# Antibody substitutions against a bacterial MmcQ-like protein

The target is a bacterial MmcQ-like protein: MDFLSTQKYILNKHQAKEMFPSGPDMAVYKVCHKMFATLTAEGGVPRVSLKCDPDLALQLREQYPAVRPGFQMNKKHWNTIILDGSVPSAQIQRMIDHSYQLIVDNLPTADRDRLLAAKP

The starting antibody Fv, with each chain numbered sequentially: VH: QVQLKESGPGLVAPSQSLSITCTVSGFSLTKKIVNWVRQPPGKGLEWLGMISRSDLTFYNSALKSRLSISKDNSKSQVFLKMNSLHTDDTARYYCAREYDSYLDYWGQGTTLTVSS VL: DIQMTQSPASLSASVGETVTITCRASGNIFDMLAWYQQKQGKSPQLLVYYADFLADGVPSRFSGSGSGTQYSLKINSLQPEDFGSYYCQHDFTDESTFGGGTKLEIK

Predicted complex (target, then binder):
């Protein structure tokens, strides 16, 4: 997946919002105001950072050299994917889904119910 | 009825080693992460480390050379070991369950005194 | 690494007052902050996670707020049972460090 297809997939997640809290070089993606993804093209190579279960995060790093510990963030709970074509698009999509679901699963009951009720 | 309970030796001499056991109930160590936190008398909380569902460990960098965290899933026990004890290691030691990134259930803690 | 500066170190207030405790991070922690209450002689208890989500069973007089490097815990209409110590904790880097704590004393 390239930068644009990754961005499109992230924004298709229900109620996902894009913002630029540190300037235009890094996009931050939130659901219910909590970050689940970042996307940057710094240095010309796109990178997406995603929240991940720590055990799954280790497994993915062992399987894919382009999956690295979270860049400048919590290496226990975050992976950074170098979008160089070596990680299959389906795997990147599953990692985006996983990150999004981790945030949704930890929402307070009222906020999660409101989010789910707004689904088409 | 999530519960965590720490047990340890209470009193240990300097330069000796510590072993504290956290016994958990109401959840499985194959499904939840456990952290260790300590609190010196009259002072704040200090994070020590964690063990994941599949035994991946992370440690406080200042203490990393002296710490070891392990567990026995079948006994529902998590173990904290610390070597080369100093009097500064005197503290109340807690184990706590992690849900995602926060500590939602804590044990009552056990006090360790390091004294000659 | 991220350093947490919690203020004030101690605070005295009367029942019914509103108090605010602050936590400042040395860099952006992207709302990855929790607040804990520790009553004297007891274990810490989670109050707030993700900067502004109340944990289950926490009274609505507690609220978290902030973003970036500045975060606050607000207690409206202070009650006698709110006496104790309060700690923030970030989870943005590999070390989930705590703030230095705030001791809240009821006048």
């Amino acid at each position: 997946m390239d930068f644009l297809s990754t961005q499109k997939y992230i924004l298709n997640k229900h109620q996902a919002k894009e913002m630029f809290p540190s300037g235009p070089d890094m996009a931050v993606y939130k659901v219910c105001h909590k970050m689940f993804a970042t996307l940057t093209a710094e240095g010309g190579v796109p990178r997406v950072s995603l929240k991940c279960d720590p055990d799954l995060a280790l497994q993915l790093r062992e399987q894919y050299p382009a999956v690295r510990p979270g860049f400048q963030m919590n290496k226990k709970h975050w992976n950074t994917i170098i979008l160089d074509g070596s990680v299959p698009s389906a795997q990147i999509q599953r990692m985006i889904d996983h990150s999004y679901q981790l945030i949704v699963d930890n929402l307070p009951t009222a906020d999660r119910d409101r989010l789910l009720a707004a689904k088409p | 009825q999530v519960q965590l309970k720490e047990s340890g030796p209470g009193l240990v001499a300097p330069s000796q080693s510590l072993s504290i056991t956290c016994t958990v109930s109401g959840f499985s160590l194959t499904k939840k992460i456990v952290n260790w936190v300590r609190q010196p008398p009259g002072k704040g909380l200090e994070w020590l480390g964690m063990i994941s569902r599949s035994d991946l460990t992370f440690y406080n960098s200042a203490l990393k050379s002296r710490l070891s965290i392990s567990k026995d899933n079948s006994k529902s026990q998590v173990f904290l070991k610390m070597n080369s004890l100093h009097t500064d290691d005197t503290a109340r030691y807690y184990c706590a369950r992690e849900y995602d990134s926060y500590l939602d259930y804590w044990g009552q803690g056990t006090t360790l005194t390091v004294s000659s | 690494d991220i350093q947490m500066t919690q203020s004030p170190a101690s605070l005295s207030a009367s029942v019914g007052e509103t108090v605010t405790i602050t936590c400042r991070a040395s860099g952006n922690i992207f709302d990855m902050l929790a607040w804990y209450q520790q009553k004297q002689g007891k274990s810490p208890q989670l109050l707030v996670y993700y900067a502004d989500f109340l944990a289950d069973g926490v009274p609505s007089r507690f609220s978290g707020s902030g973003s970036g490097t500045q975060y606050s815990l607000k207690i409206n209409s202070l009650q006698p049972e709110d006496f104790g110590s309060y700690y923030c904790q970030h989870d943005f880097t590999d070390e989930s460090t705590f703030g230095g704590g705030t001791k809240l004393e009821i006048k």

All structures and outcomes here come from prediction, with no affinity measured.

## Step 1: Light-chain T93V

Light-chain T93V, in CDR-L3, leaves computed binding about level. Threonine only grazes target M73, N74 and K76, and the similarly shaped valine grazes Q72, M73 and N74, so the hydroxyl seems dispensable. The starting design remains the parent.

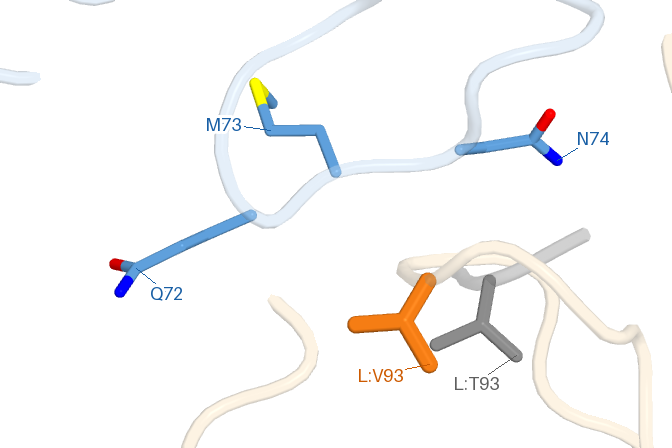
Light-chain T93V beside target Q72, M73 and N74, with the old side chain gray, the new one orange and target residues blue. Here and below, any dashes link polar atoms that lie close in one sampled model; the discussion ignores those that don't recur across predictions.

## Step 2: Heavy-chain E98I and light-chain D94G

With heavy-chain E98I and light-chain D94G, computed binding goes down sharply, and no reliable complex is predicted. In the parent, E98 in CDR-H3 hydrogen-bonds to target H77, while D94 in CDR-L3 rests against target K75 and hydrogen-bonds with K75 and K76. Two acids facing a lysine-rich loop disappear together, so either could be responsible. Neither substitution is kept.

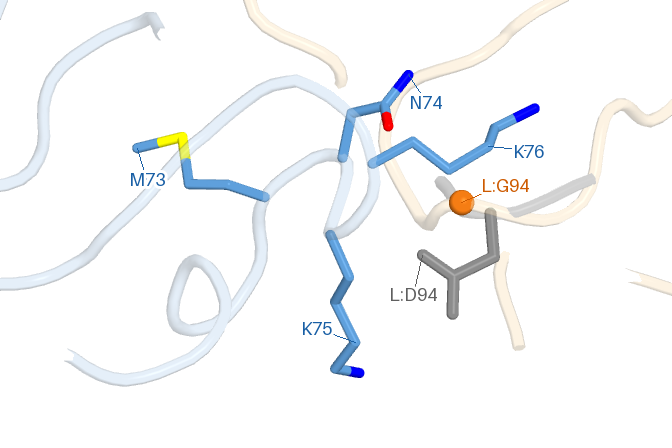
Light-chain D94G with target M73, N74, K75 and K76.

## Step 3: Heavy-chain Y102Q and light-chain D91F

Pairing heavy-chain Y102Q with light-chain D91F sends computed binding far down, leaving the pose uncertain. D91 in CDR-L3 hydrogen-bonds to target N74 and forms a salt bridge with K76, polar work that a phenyl ring cannot do. Y102 in CDR-H3 has no lasting target contact. Their effects cannot be separated here, and both substitutions are dropped.

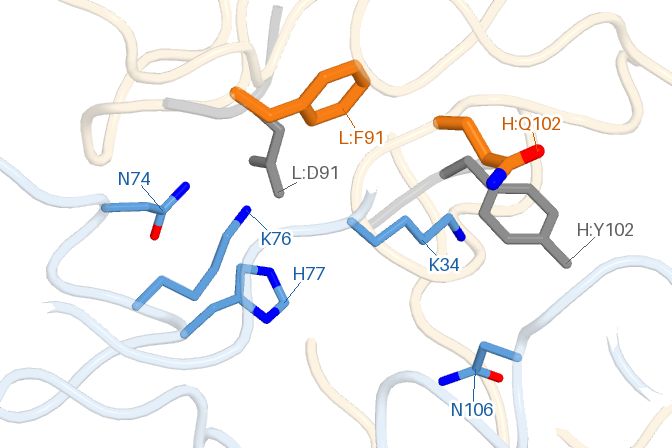
Light-chain D91F and heavy-chain Y102Q with target K34, N74, K76, H77 and N106.

## Step 4: Light-chain F30I

Computed binding goes down steeply with light-chain F30I in CDR-L1. Phenylalanine lies against target M26 and M35; isoleucine keeps M35 but trades M26 for V28. Light-chain M32 also loses target W78, and new polar contacts elsewhere do not compensate. This methionine-rich patch probably suits a broad ring better than a short, branched side chain. F30 stays.

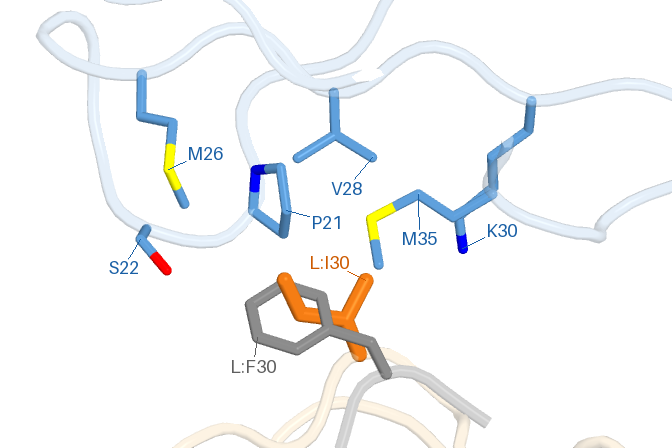
Light-chain F30I with target P21, S22, M26, V28, K30 and M35.

## Step 5: Light-chain Y50I

Light-chain Y50I, in CDR-L2, brings computed binding down. Tyrosine sits against target K34 and I103, hydrogen-bonds to K51, and bonds to K34 through its backbone. Isoleucine retains only the packing against K34, and neighbouring light-chain Y49 loses its hydrogen bond to target N106. The smaller side chain apparently cannot span the site, and it is discarded.

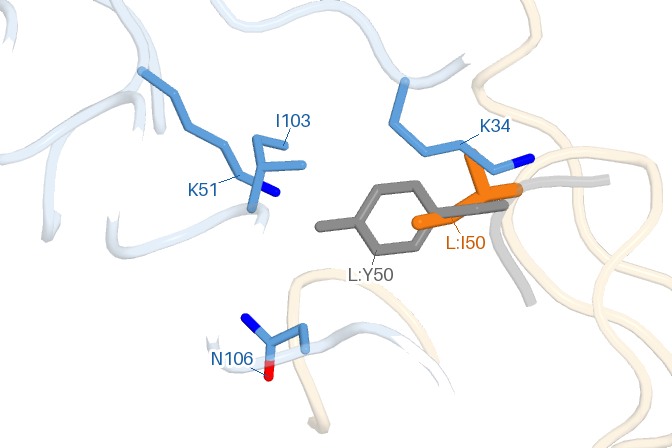
Light-chain Y50I with target K34, K51, I103 and N106.

## Step 6: Light-chain Y50W

Under light-chain Y50W, computed binding holds roughly steady. Tryptophan preserves the contacts with target K34 and I103 and adds packing against N106, though the K51 hydrogen bond goes. Set beside isoleucine, this suggests that a large aromatic surface matters more than the tyrosine hydroxyl. The parent keeps Y50.

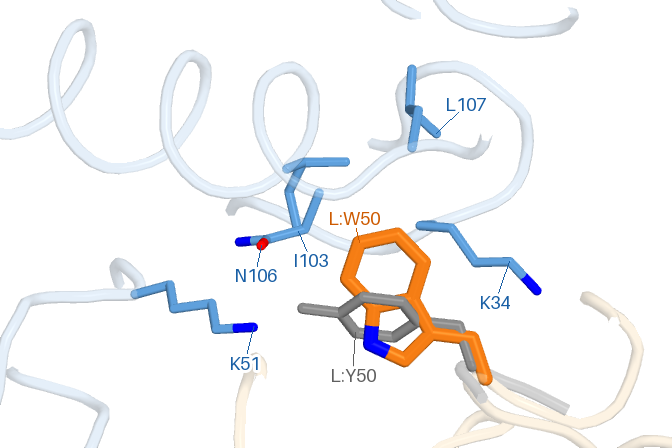
Light-chain Y50W with target K34, K51, I103, N106 and L107.

## Step 7: Light-chain Y50I and D91H

When light-chain Y50I and D91H come together, computed binding goes down heavily and the antibody cannot be placed with confidence. Y50I alone cost less, which implicates D91H, at least in this combination. Histidine lacks the negative charge that pairs aspartate with target K76. The pair is set aside.

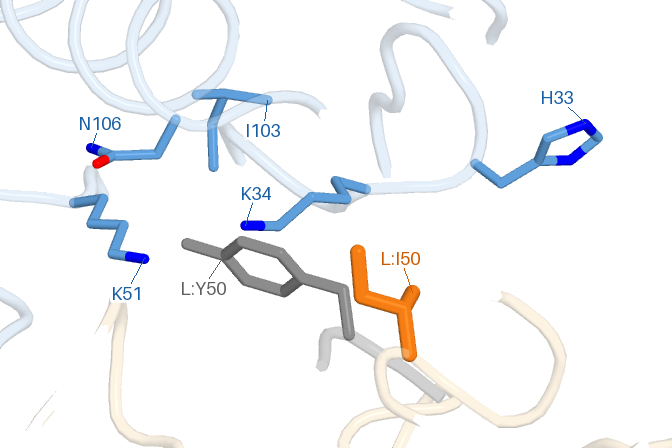
Light-chain Y50I with target H33, K34, K51, I103 and N106.

## Step 8: Light-chain D91P

Light-chain D91P alone takes computed binding far down, with no dependable pose. Proline removes the carboxylate serving target N74 and K76 and constrains a backbone that also bonds to N74. Every replacement so far swaps a small acid for a ring, so charge, shape or both may matter. D91 remains.

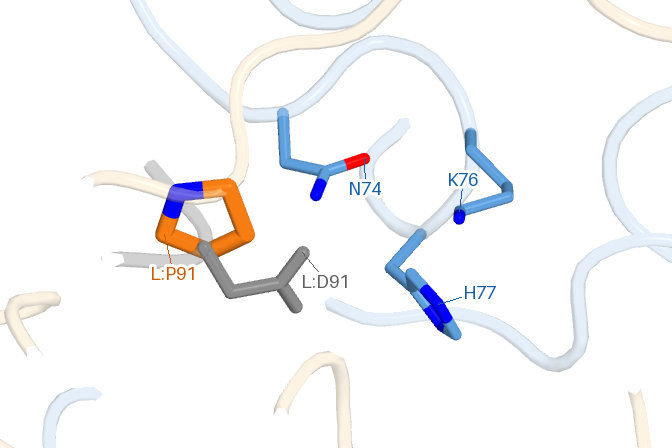
Light-chain D91P with target N74, K76 and H77.

## Step 9: Light-chain S96V

Computed binding is essentially unchanged by light-chain S96V in CDR-L3. Serine hydrogen-bonds to target K76, whereas valine merely brushes it. That bond looks expendable, perhaps because light-chain D91 and D94 also engage this lysine. The parent is unchanged.

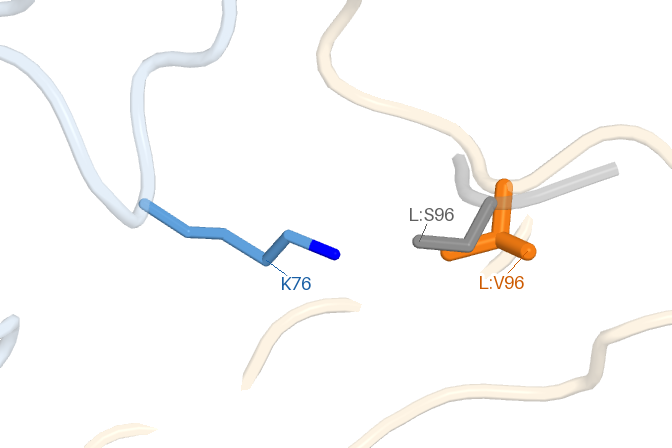
Light-chain S96V with target K76.

## Step 10: Heavy-chain Y102N

Heavy-chain Y102N drives computed binding sharply down, and no trustworthy pose emerges. Contacts do not explain this, since the tyrosine has no steady partner on the target. Its ring may support CDR-H3 or the pairing of the chains, which would also fit the glutamine variant in step 3. Y102 is retained.

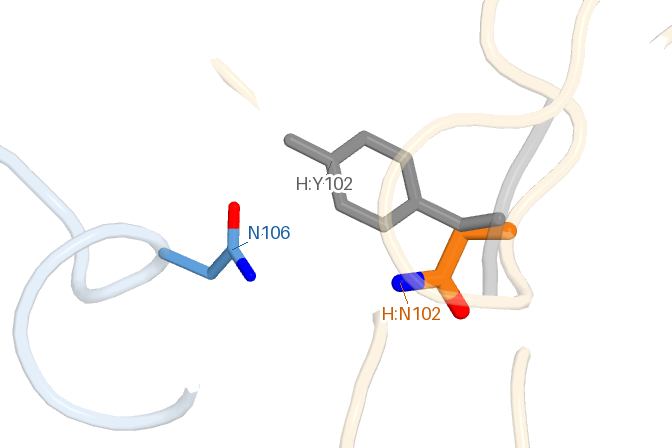
Heavy-chain Y102N with target N106.

## Step 11: Heavy-chain S101R

After heavy-chain S101R in CDR-H3, computed binding goes a long way down and the docking becomes uncertain. Serine sits just within reach of target K51 and H77. A long, positive arginine plausibly crowds this spot or is repelled by the lysine. It is not carried forward.

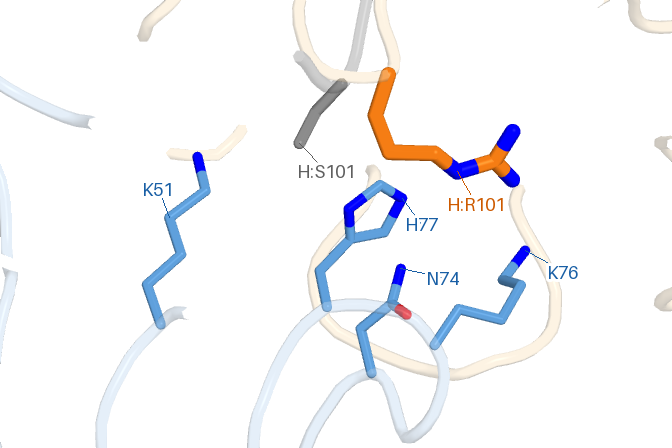
Heavy-chain S101R with target K51, N74, K76 and H77.

## Step 12: Heavy-chain R53W and S101T

Heavy-chain R53W plus S101T makes computed binding go down substantially. R53 in CDR-H2 forms salt bridges with target D53 and D55. Tryptophan covers target D53, P54 and D55 and hydrogen-bonds to D55, but offers no countercharge. T101 settles against target H77, while packing against P54, I103 and N106 is lost elsewhere. The missing salt bridges are a likely cause, though untested alone. Both substitutions are dropped.

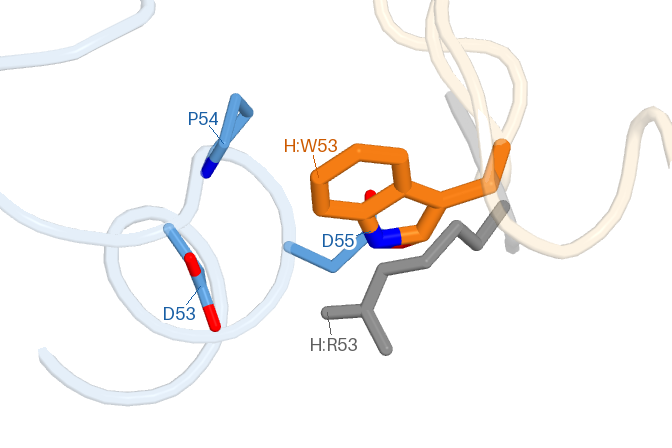
Heavy-chain R53W with target D53, P54 and D55.

## Step 13: Light-chain D31E

With light-chain D31E in CDR-L1, computed binding goes up. Aspartate only skims target K30, H33 and K34, while glutamate forms a salt bridge with K30. The extra methylene seems to bring the same charge within reach, outweighing a lost hydrogen bond from heavy-chain D100 to target N106. This design becomes the parent.

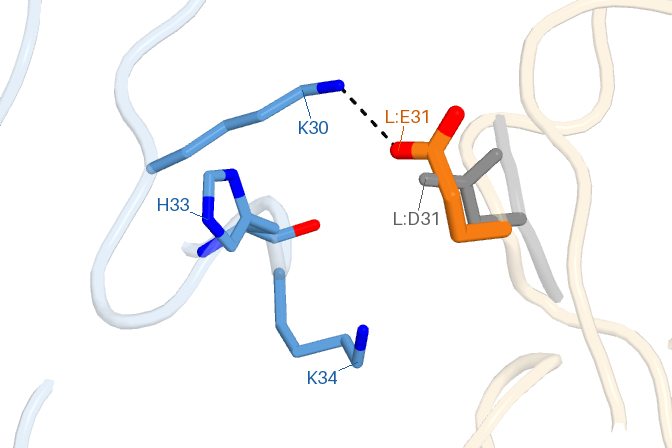
Light-chain D31E with target K30, H33 and K34.

## Step 14: Heavy-chain S52H

Heavy-chain S52H, in CDR-H2, pulls computed binding down. Serine hydrogen-bonds to target D55; histidine instead bonds to the P54 backbone and presses against P54, D55 and L58. Some contacts appear elsewhere, but heavy-chain R53 loses its backbone bond to target D55, and light-chain bonds to target N74 and K76 go too. The added bulk may shift a well-fitted loop. The parent keeps S52.

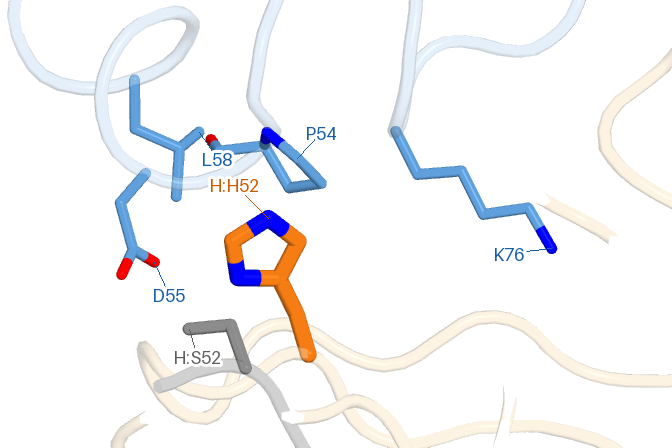
Heavy-chain S52H with target P54, D55, L58 and K76.

## Step 15: Heavy-chain F58Y and S101T

Computed binding goes up when heavy-chain F58Y joins S101T. In CDR-H2, tyrosine keeps phenylalanine's packing against target K76 and adds hydrogen bonds to R61 and the K75 backbone. Threonine, one methyl larger than serine, turns a glancing contact with target H77 into packing. Either could supply the gain, though T101's presence here points further to R53W as the problem in step 12. Both enter the parent.

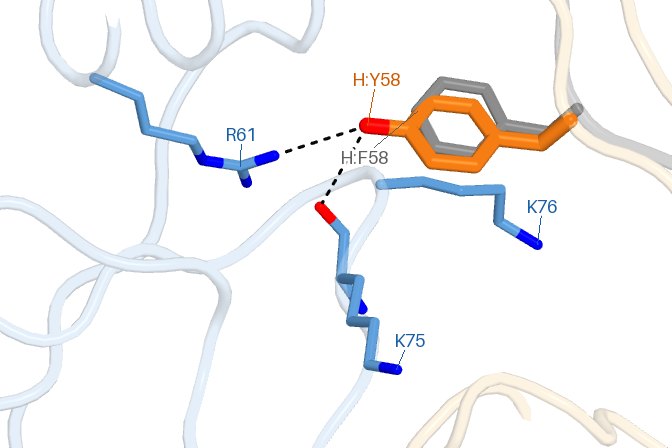
Heavy-chain F58Y with target R61, K75 and K76.

## Step 16: Heavy-chain Y99F

Heavy-chain Y99F, in CDR-H3, moves computed binding up. The parent's tyrosine hardly meets target N106, whereas phenylalanine rests against it, and light-chain D94 regains a backbone hydrogen bond to target K76. Removing the hydroxyl may let the ring sit closer. The substitution is kept.

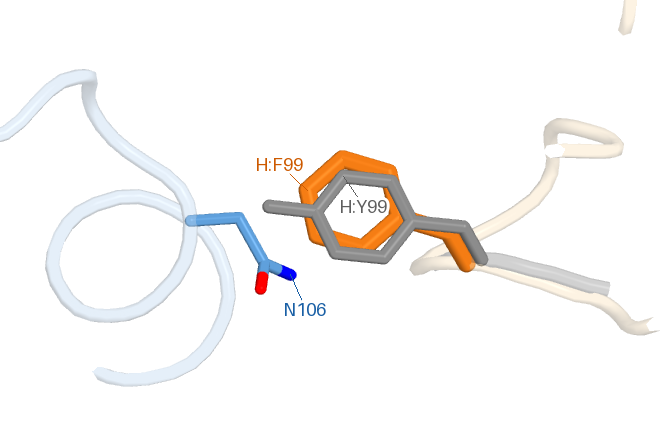
Heavy-chain Y99F with target N106.

## The final design

The best design carries light-chain D31E and heavy-chain F58Y, Y99F and S101T. Its computed binding is far above that of the start, and its interface is confidently predicted.

Final sequence: VH: QVQLKESGPGLVAPSQSLSITCTVSGFSLTKKIVNWVRQPPGKGLEWLGMISRSDLTYYNSALKSRLSISKDNSKSQVFLKMNSLHTDDTARYYCAREFDTYLDYWGQGTTLTVSS VL: DIQMTQSPASLSASVGETVTITCRASGNIFEMLAWYQQKQGKSPQLLVYYADFLADGVPSRFSGSGSGTQYSLKINSLQPEDFGSYYCQHDFTDESTFGGGTKLEIK

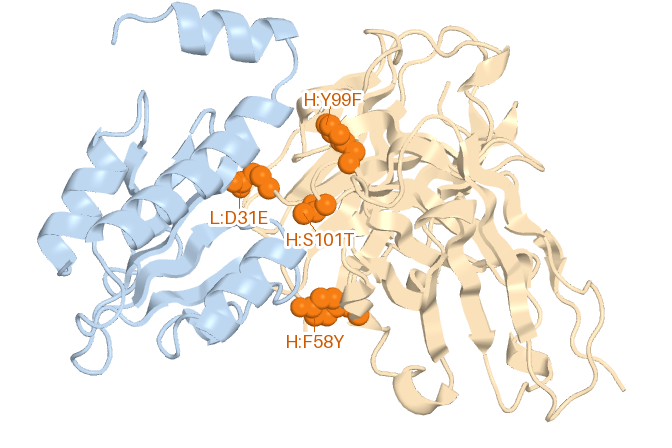
The whole final complex, with the target pale blue, the binder pale orange and side chains that differ from the start as orange spheres.

## What this target wants

The predictions favor acids facing the target's lysines: light-chain E31 reaching K30, light-chain D52 at K34, and heavy-chain D100 at K51. Along the target's N74–H77 stretch, they favor keeping light-chain D91 and D94 and heavy-chain E98, although the last two were only changed together and D91 keeps just its backbone bond in the final model. Target D53 and D55 appear to want heavy-chain R53, with a small serine at 52.

Aromatic rings supply much of the modelled packing: light-chain F30 on the target's methionine patch, light-chain Y50 or W50 against target K34 and I103, and heavy-chain F99 against target N106. Heavy-chain Y58 lies against target K76, though its hydrogen bonds do not persist in the final model, and compact heavy-chain T101 fits against target H77. Light-chain 93 and 96 tolerate valine.

The predictions disfavor isoleucine at light-chain 30 or 50, rings at light-chain 91, histidine at heavy-chain 52 and arginine at heavy-chain 101. They also favor leaving heavy-chain Y102 in place, even though it makes no steady contact with the target.